The target was Cys-tRNA(Pro)/Cys-tRNA(Cys) deacylase, with this sequence: MARDKVPATPAIRLLKQHKVKFIPHFYKYEDKGGTRASARELKVDEHLVIKTLVMEDDQQRPFIVLMHGNCEVSLKHLARQLKVKRVTPCTADRADSLTGYQTGGISPFGTRQTLPVFMEETIGNLEKIIINGGRRGLLVELSPKNLIDILSPTSVSVAI

The starting design was a 64-residue minibinder: MLSDDEIIEIAANSDDIAEVAQIITRREREYAAKGGKDPALKKAIKKLEKILDAKSKEYMKWVN

This is the structural model for those sequences.
């Protein structure tokens, strides 16, 4: 019992199903704290903490973008690379509905419905990443190789 | 009838990114219906796009 105190989120269940070696990290969730707050509390480089952005294009087609915590997404470059007119973040309610998670705790793993995943190409160069585990205050540390194997993301170059 | 400046002011004060995106879509449809020959409307659309971009970037700072 004590050793299995990691919440059984859809993300955690999916990672266990794939036999992924991951390290859970817990932190005190701060509303509007972003990856800066979690990186500070965990004392890790924010570049290794990965944002999960639920977005949509001009035809309201939803997708996920994975980005380094200390980088911004160029919406202009992203729209160009996706060959769409524009891209914007989904509202919190829409993101929650699409993913089955709560905003602030959205993981790309185990979403309610399958969404296309786009990943900043430099994320794949990291030895490890820290990404949401599917609940506010829960991150998981794992190899980006595991992320790529499970999610089959399309690489983009849109960090600024 | 709202002027371009009034529509831009509404977008600038909106807390609803989807609303701003919809405003832009409606203005783009109007621009296309005019054969893409309304420079003032094109300029207004560019201002709305900058507003949308700024609001989107600000929102994304706070997402985990």
């Amino acid at each position: 019992m004590a050793r299995d105190k990691v919440p059984a989120t859809p993300a955690i269940r999916l990672l266990k199903q794939h036999k992924v070696k991951f390290i859970p990290h817990f932190y005190k969730y701060e509303d509007k704290g972003g990856t800066r707050a979690s990186a500070r509390e965990l004392k890790v480089d924010e570049h290794l903490v990965i944002k999960t952005l639920v977005m949509e294009d001009d035809q309201q087609r939803p997708f996920i973008v994975l980005m380094h915590g200390n980088c911004e997404v160029s919406l202009k470059h992203l729209a160009r690379q996706l060959k769409v007119k524009r891209v914007t973040p989904c509202t919190a309610d829409r993101a929650d509905s699409l993913t089955g998670y709560q905003t602030g705790g959205i993981s790309p793993f185990g979403t309610r419905q399958t969404l296309p995943v786009f990943m900043e190409e430099t994320i794949g160069n990291l030895e490890k990443i820290i990404i949401n585990g599917g609940r506010r205050g829960l991150l998981v540390e794992l190899s980006p190789k595991n992320l790529i194997d499970i999610l089959s993301p399309t690489s983009v170059s849109v960090a600024i | 009838m709202l002027s371009d400046d009034e529509i831009i002011e509404i977008a600038a004060n909106s807390d609803d990114i989807a609303e701003v995106a919809q405003i832009i879509t409606r203005r783009e449809r109007e621009y296309a219906a005019k054969g893409g020959k309304d420079p003032a409307l094109k300029k207004a659309i560019k201002k709305l796009e900058k507003i949308l971009d700024a609001k989107s970037k600000e929102y994304m700072k706070w997402v985990n």

The site on the target combined a hydrophobic patch (Leu53, Met55, Leu75 and Pro89), a positively charged pair (Lys85 and Arg86), and loops around Gly34 and Gly104. The binder's third helix laid Ser56, Tyr59 and Met60 against the patch, its second helix offered Glu28 to the charged pair, and its tail reached the loops.

All structures and changes in binding described here were computed, and none was checked by experiment. Each variant applied its swaps to the binder that was the best design so far.

## Variant 1: positions 17, 61 and 64

Relative to the starting design, valine in place of Ile17, glutamate in place of Lys61 and aspartate in place of Asn64 weakened the predicted interaction. The tail's last residue gained a hydrogen bond to target Tyr27 but lost those to the backbone of target Gly34, Thr52 and Gly104. Glu61 also put a negative charge beside target Glu72. Either could have outweighed Val17's added contact with target Pro89.

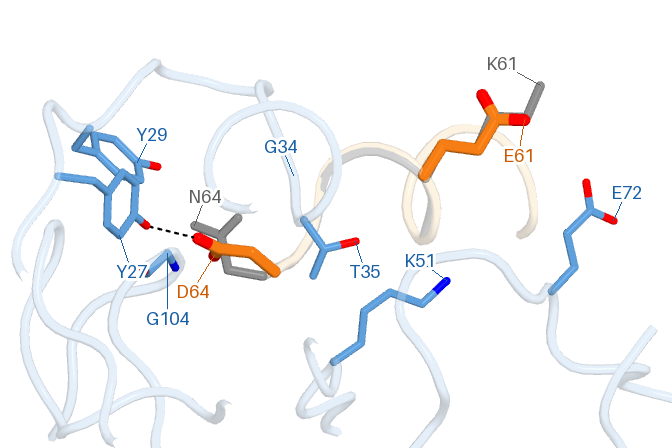
Aspartate at 64 and glutamate at 61 with target Tyr27, Gly34, Glu72 and Gly104 (old side chains gray, new ones orange, target residues blue). Here and below, any dashes link polar atoms that lie close in one sampled model; the description keeps to bonds found in a majority of the models.

## Variant 2: position 28

Leucine in place of Glu28 seemed to hurt predicted binding. The glutamate had formed salt bridges with target Lys85 and Arg86, whereas uncharged leucine found no lasting partner. Binder Asn64 also lost some of its loop contacts. As a lone swap, this suggested that the charge pairing mattered.

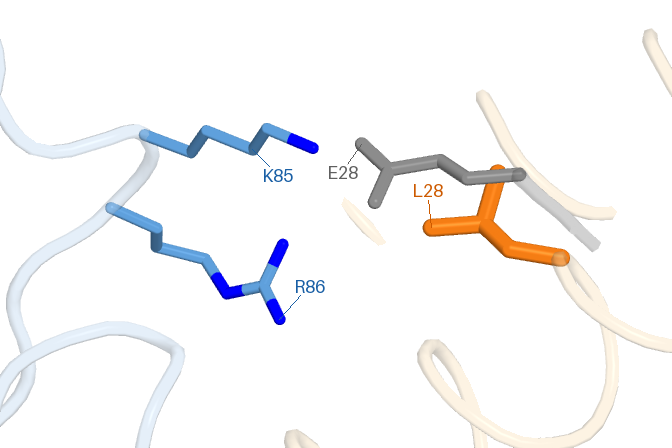
Leucine in place of Glu28, with target Lys85 and Arg86.

## Variant 3: positions 28, 56 and 61

Introducing aspartate in place of Glu28, isoleucine in place of Ser56 and histidine in place of Lys61 brought a steep decline in predicted binding. The binder could not be placed reliably, leaving no contacts to compare. Aspartate may have been too short for Glu28's salt bridges, or isoleucine too bulky beside target Pro89.

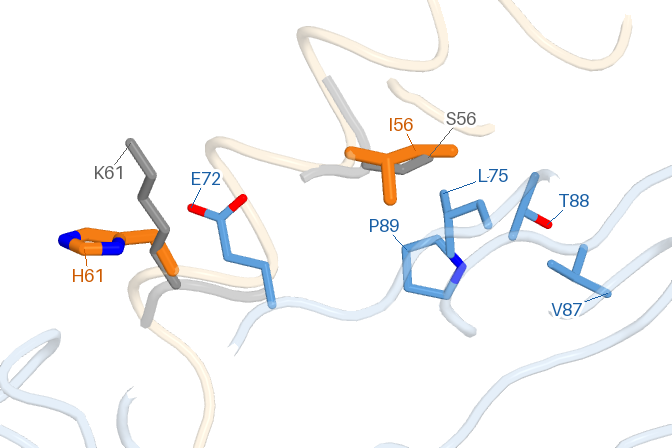
Isoleucine at 56 and histidine at 61, with target Glu72, Leu75 and Pro89.

## Variant 4: positions 24, 60 and 64

This variant had tryptophan in place of Ile24, isoleucine in place of Met60 and leucine in place of Asn64, and its predicted binding was weaker than the starting design's. Ile60 no longer reached target Leu75, and Leu64 traded hydrogen bonds for packing. Trp24 settled against target Arg86 while binder Glu28 lost its salt bridges, perhaps because the large ring intruded.

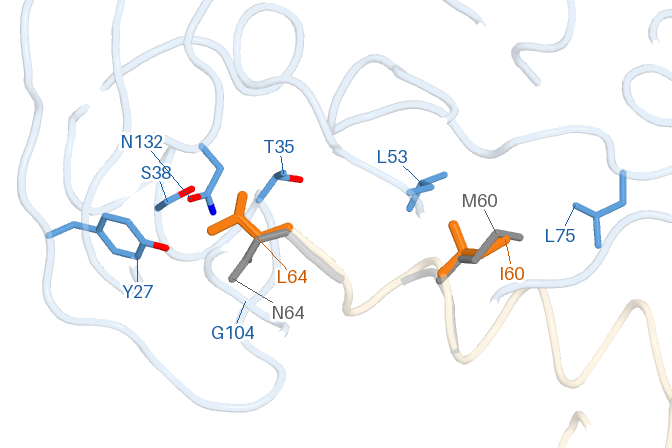
Leucine at 64 and isoleucine at 60, with target Tyr27, Thr35, Leu53 and Leu75.

## Variant 5: positions 20, 25 and 63

Compared with the starting design, isoleucine in place of Val20, lysine in place of Thr25 and phenylalanine in place of Val63 strengthened the predicted interaction. In the tail, valine had touched target Leu53, and the larger ring now lay against target Thr103. Position 25 exchanged a hydrogen bond to target Arg86 for one to the backbone of target Asp58, while position 20 stayed out of steady contact.

The longer reach at 25 and 63 may have helped, even as binder Asn64 lost some hydrogen bonds. All three swaps were carried forward.

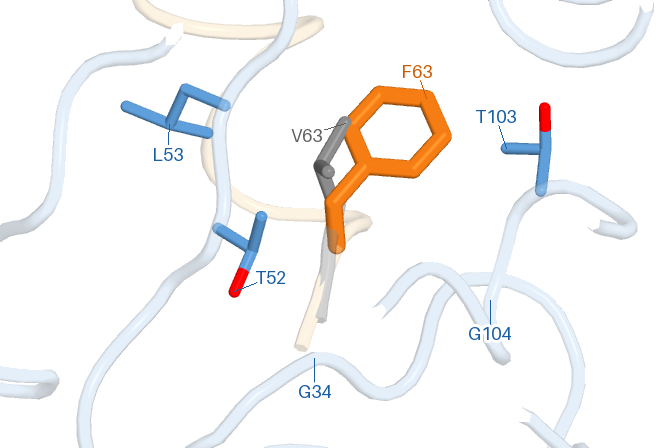
Phenylalanine in place of Val63, with target Thr52, Leu53 and Thr103.

## Variant 6: positions 28, 60 and 62

Isoleucine in place of Glu28, alanine in place of Met60 and phenylalanine in place of Trp62 appeared to hurt modelled binding badly. No dependable complex emerged. Isoleucine could not form Glu28's salt bridges, and alanine was probably too small to cover the hydrophobic patch as methionine had.

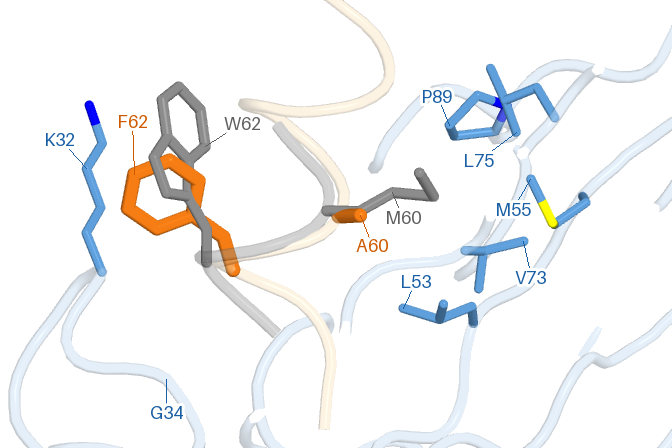
Alanine at 60 and phenylalanine at 62, with target Lys32, Leu53, Met55 and Leu75.

## Variant 7: positions 28, 57 and 61

With lysine in place of Glu28, glutamate in place of Lys57 and arginine in place of Lys61 came a large drop in predicted binding. Arg61 gained a salt bridge to target Glu72, but Glu57 brought a like charge near that same residue. Lys28 faced the positive target Arg86, and binder Leu52 lost its packing. Repulsion plausibly outweighed the new attraction.

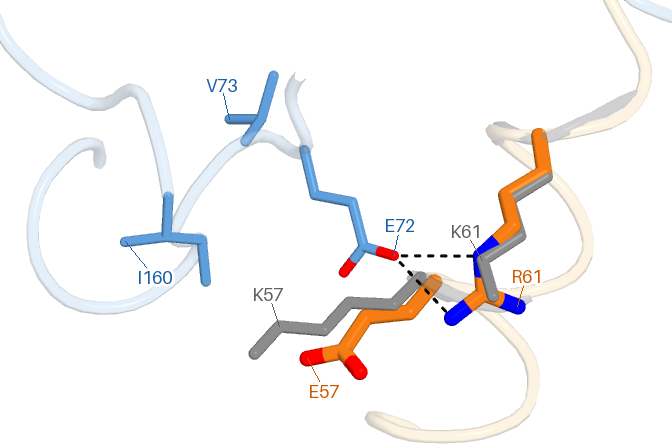
Arginine at 61 and glutamate at 57, with target Glu72, Val73 and Ile160.

## Variant 8: position 59

Here the swap was valine in place of Tyr59, and predicted binding was about level with the best design so far. Valine still rested on target Pro89 but lacked tyrosine's hydrogen bond to the backbone of target Ala92. That bond may have been dispensable, or offset by binder Phe63's new contact with target Val54. The swap was not kept.

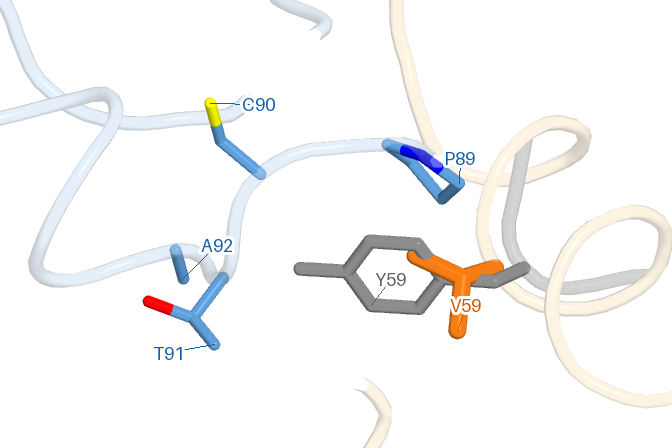
Valine in place of Tyr59, with target Pro89 and Ala92.

## Variant 9: positions 25, 56 and 62

Against the best design so far, asparagine in place of Lys25, threonine in place of Ser56 and glutamate in place of Trp62 made the predicted interaction much weaker. Position 62 gained a salt bridge to target Lys32 but lost its backbone hydrogen bond to target Gly34, and position 25 switched from target Asp58 to Arg86. Thr56 touched target Leu75 while binder Met60 lost that contact, hinting at crowding on the patch.

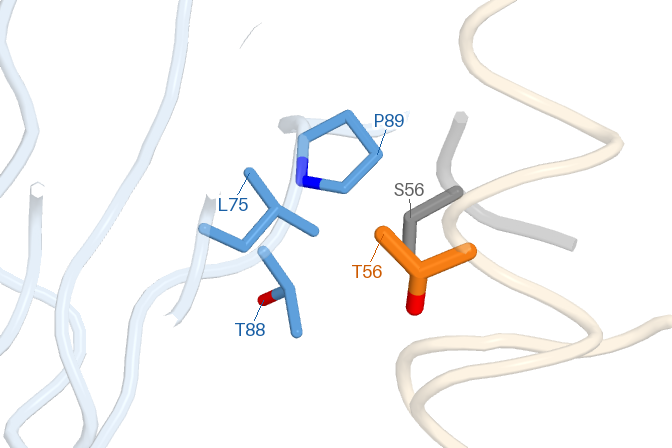
Threonine in place of Ser56, with target Leu75, Thr88 and Pro89.

## Variant 10: positions 28, 53 and 59

Leucine in place of Glu28, serine in place of Asp53 and phenylalanine in place of Tyr59 looked very damaging to predicted binding. The binder's position was left uncertain. Leucine at 28 had already hurt alone, whereas losing Tyr59's hydrogen bond had been tolerated, so the missing salt bridges were a likely contributor.

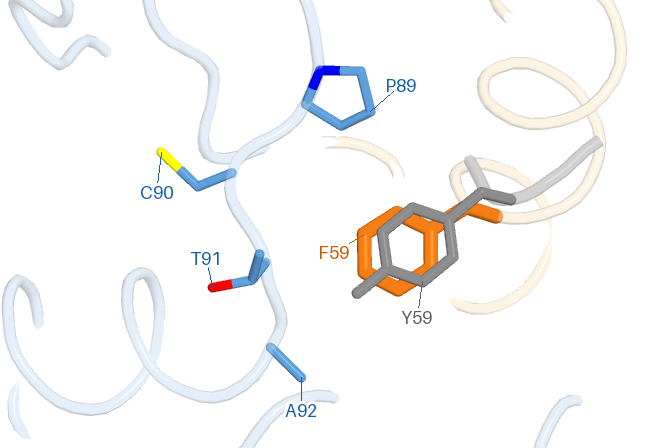
Phenylalanine in place of Tyr59, with target Pro89 and Ala92.

## Variant 11: positions 53, 60 and 63

Putting arginine in place of Asp53, glutamate in place of Met60 and tyrosine in place of Phe63 produced a sharp fall in computed binding. Glu60 found a salt bridge to target Lys51 and a hydrogen bond to target Val73, but gave up target Met55, Leu75 and Pro89. The ring at 63 moved from target Thr103 to Thr52, Leu53 and Ile106, and binder Arg53 had no stable partner. Putting a charge into the hydrophobic patch probably cost more than the new contacts repaid.

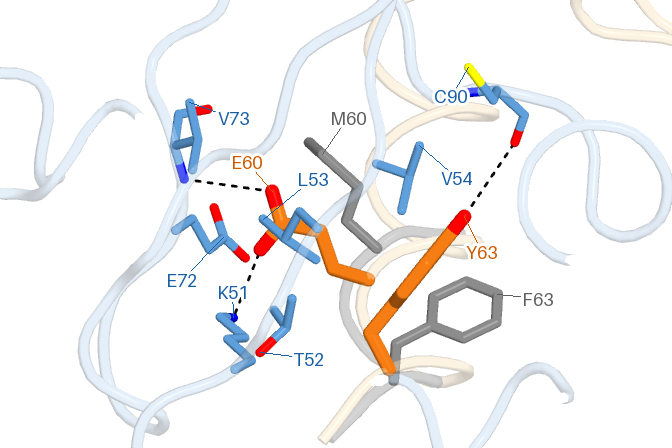
Tyrosine at 63 and glutamate at 60, with target Lys51, Thr52, Leu53 and Val73.

## Variant 12: positions 17, 56 and 57

For the variant with phenylalanine in place of Ile17, proline in place of Ser56 and tyrosine in place of Lys57, predicted binding was far below the best design so far. There was no trustworthy arrangement to inspect. Proline lacks the backbone hydrogen that helices rely on, so it may have distorted the third helix where it met target Pro89.

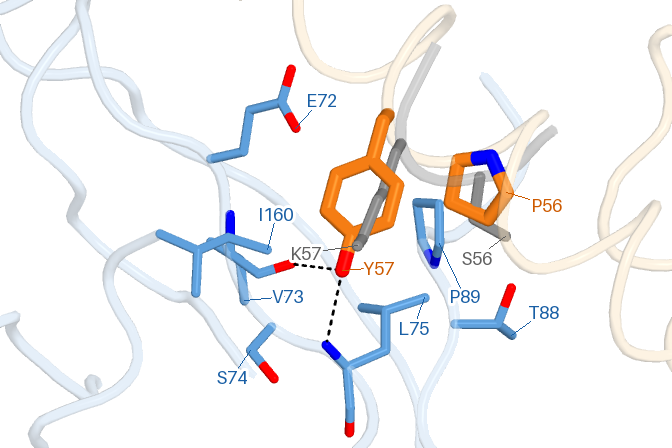
Tyrosine at 57 and proline at 56, with target Glu72, Leu75 and Pro89.

## Variant 13: positions 52, 62 and 63

Relative to the best design so far, aspartate in place of Leu52, glutamine in place of Trp62 and asparagine in place of Phe63 greatly weakened the modelled interaction. The old side chains had rested against target Arg86, Thr88, Lys32 and Thr103. Making all three polar presumably removed useful packing, though the new complex was too uncertain to show it.

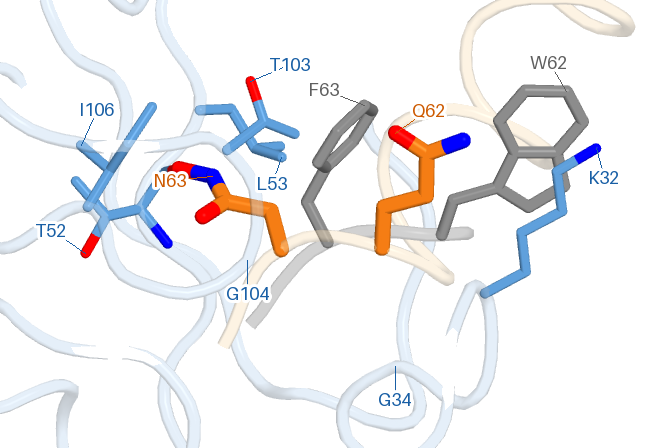
Asparagine at 63 and glutamine at 62, with target Lys32, Gly34 and Thr103.

## Variant 14: positions 16, 24 and 59

Asparagine in place of Asp16, threonine in place of Ile24 and valine in place of Tyr59 seemed to help predicted binding. Asn16, in a loop, now grazed target Thr91, and Thr24 only brushed target Arg86, as isoleucine had. Val59 again held target Pro89 without the bond to Ala92.

The gain may have come through the tail, where Phe63 added contacts with target Thr52 and Val54, and Asn64 with target Gly104. Valine alone had been neutral, which pointed to the other swaps or the combination. All three were carried forward.

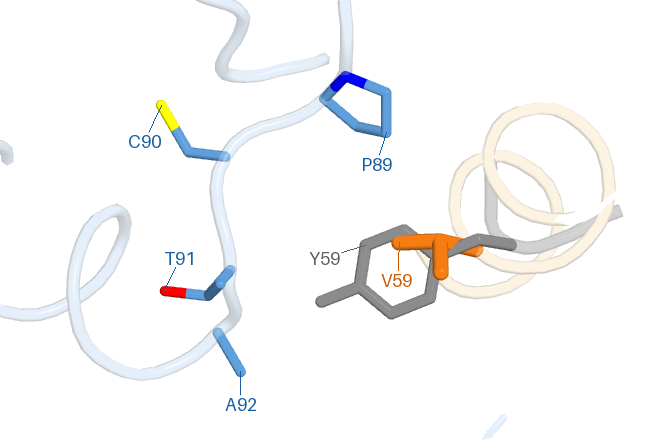
Valine in place of Tyr59, with target Pro89, Thr91 and Ala92.

## Variant 15: position 27

Introducing glutamine in place of Arg27 brought an improvement in predicted binding. Neither side chain at this second-helix position engaged the target steadily, and although binder Ile17 gained a contact with target Thr91, the contacts offered no direct explanation. Removing a positive charge next to Glu28 might have eased the approach to the target's positive pair. The swap was kept.

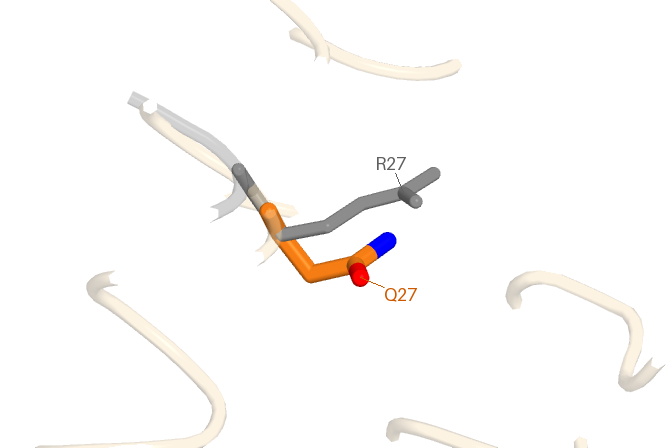
Glutamine in place of Arg27, with no target residue near enough to draw.

## Variant 16: position 56

Aspartate in place of Ser56 appeared to hurt predicted binding severely, leaving no well-defined complex. Serine had sat against target Pro89 at the hydrophobic patch. A larger, charged group is costly to shield from water, and this lone swap suggested that the spot suited something small and neutral.

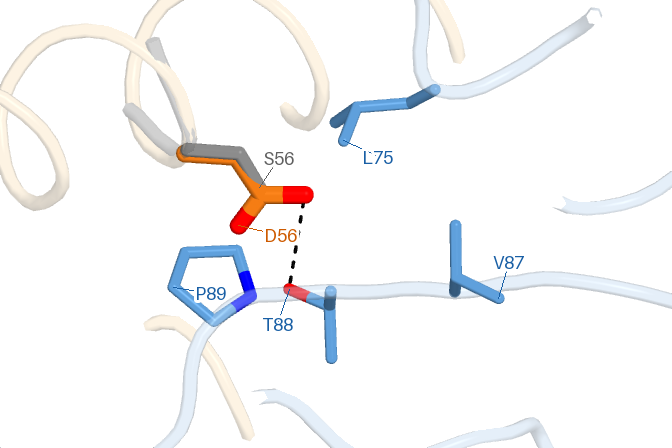
Aspartate in place of Ser56, with target Leu75, Thr88 and Pro89.

## Variant 17: positions 49, 60 and 62

Compared with the best design so far, tyrosine in place of Glu49, phenylalanine in place of Met60 and arginine in place of Trp62 made the predicted interaction far weaker. Without a reliable model, the causes were conjecture. Tyrosine could not keep Glu49's salt bridge to target Arg86, a rigid ring may have fitted the patch less well than flexible methionine, and arginine may have repelled target Lys32.

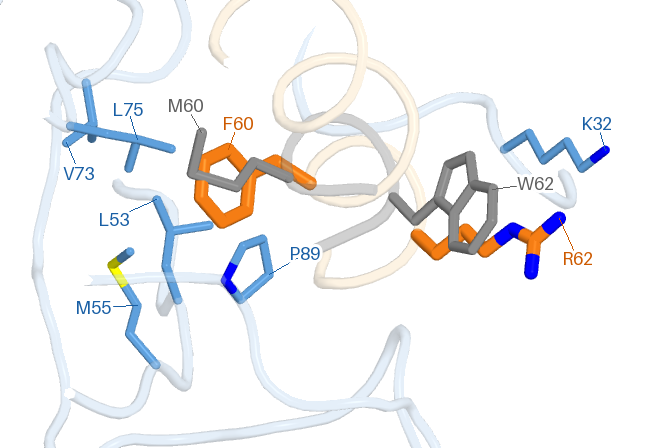
Phenylalanine at 60 and arginine at 62, with target Lys32, Leu53, Met55 and Leu75.

## Variant 18: positions 28, 49 and 64

Alanine in place of Glu28, tryptophan in place of Glu49 and glutamine in place of Asn64 seemed to do great harm to computed binding. How the binder sat was unresolved. Both glutamates that had paired with target Arg86 were gone, and the longer glutamine may have upset Asn64's hydrogen bonds, by then made to target Tyr27, Ser38 and Asn132.

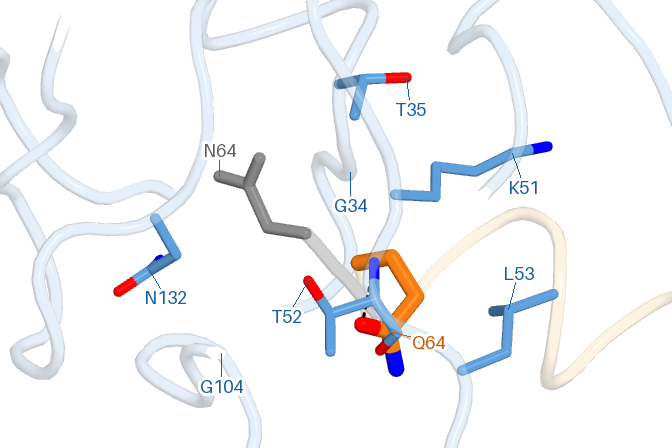
Glutamine in place of Asn64, with target Gly34, Thr35, Gly104 and Asn132.

## Variant 19: positions 19, 56 and 60

With glutamine in place of Glu19, threonine in place of Ser56 and glutamate in place of Met60 came a large decline in predicted binding. No convincing placement was found. Glu19 had made no regular target contact, so suspicion fell on the added bulk at 56 and the charge at 60, both facing the hydrophobic patch.

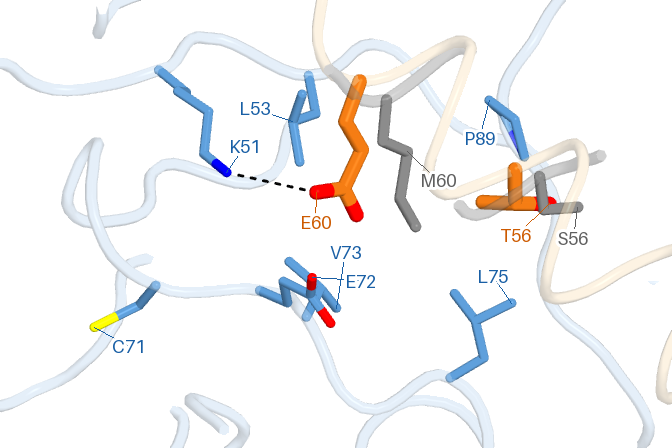
Glutamate at 60 and threonine at 56, with target Lys51, Leu53, Leu75 and Pro89.

## What this target wanted

The best design overall was variant 15, predicted to bind far better than the start and with a confidently modelled interface. It carried Asn16, Ile20, Thr24, Lys25, Gln27, Val59 and Phe63.

Its sequence was: MLSDDEIIEIAANSDNIAEIAQITKRQEREYAAKGGKDPALKKAIKKLEKILDAKSKEVMKWFN

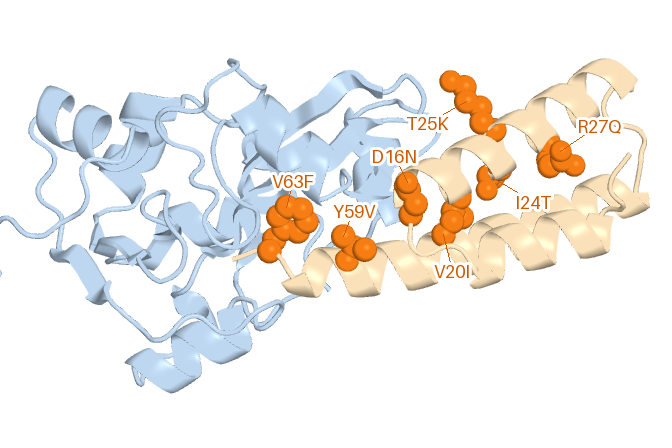
The whole final complex, with the target pale blue, the binder pale orange and side chains that differ from the start as orange spheres.

At the hydrophobic patch, the predictions favored a long, flexible, nonpolar Met60 spanning target Leu53, Met55, Leu75 and Pro89, with a small, neutral Ser56 beside it. Binder Ile17 and Leu52 extended the packing along target Thr88 to Thr91, and position 59 accepted tyrosine or valine.

Opposite target Lys85 and Arg86, they favored negative charge, with Glu28 bridging both and Glu49 joining at Arg86. Nearby, binder Lys25 reached the backbone of target Asp58, and neutral glutamine was preferred to arginine at 27.

At the binder's end, they favored aromatic residues followed by a polar one. Trp62 lay against target Lys32, Phe63 nestled among target Thr52, Leu53, Val54, Ala95, Thr103 and Ile106, and Asn64 supplied hydrogen bonds.

The predictions argued against removing or reversing Glu28's charge, adding bulk or charge at 56, and placing acids beside target Glu72. Every variant that replaced Met60, Trp62 or Asn64 also fared worse. Only positions 27, 28, 56 and 59 were ever changed alone, so the other preferences were inferred from contacts and grouped swaps.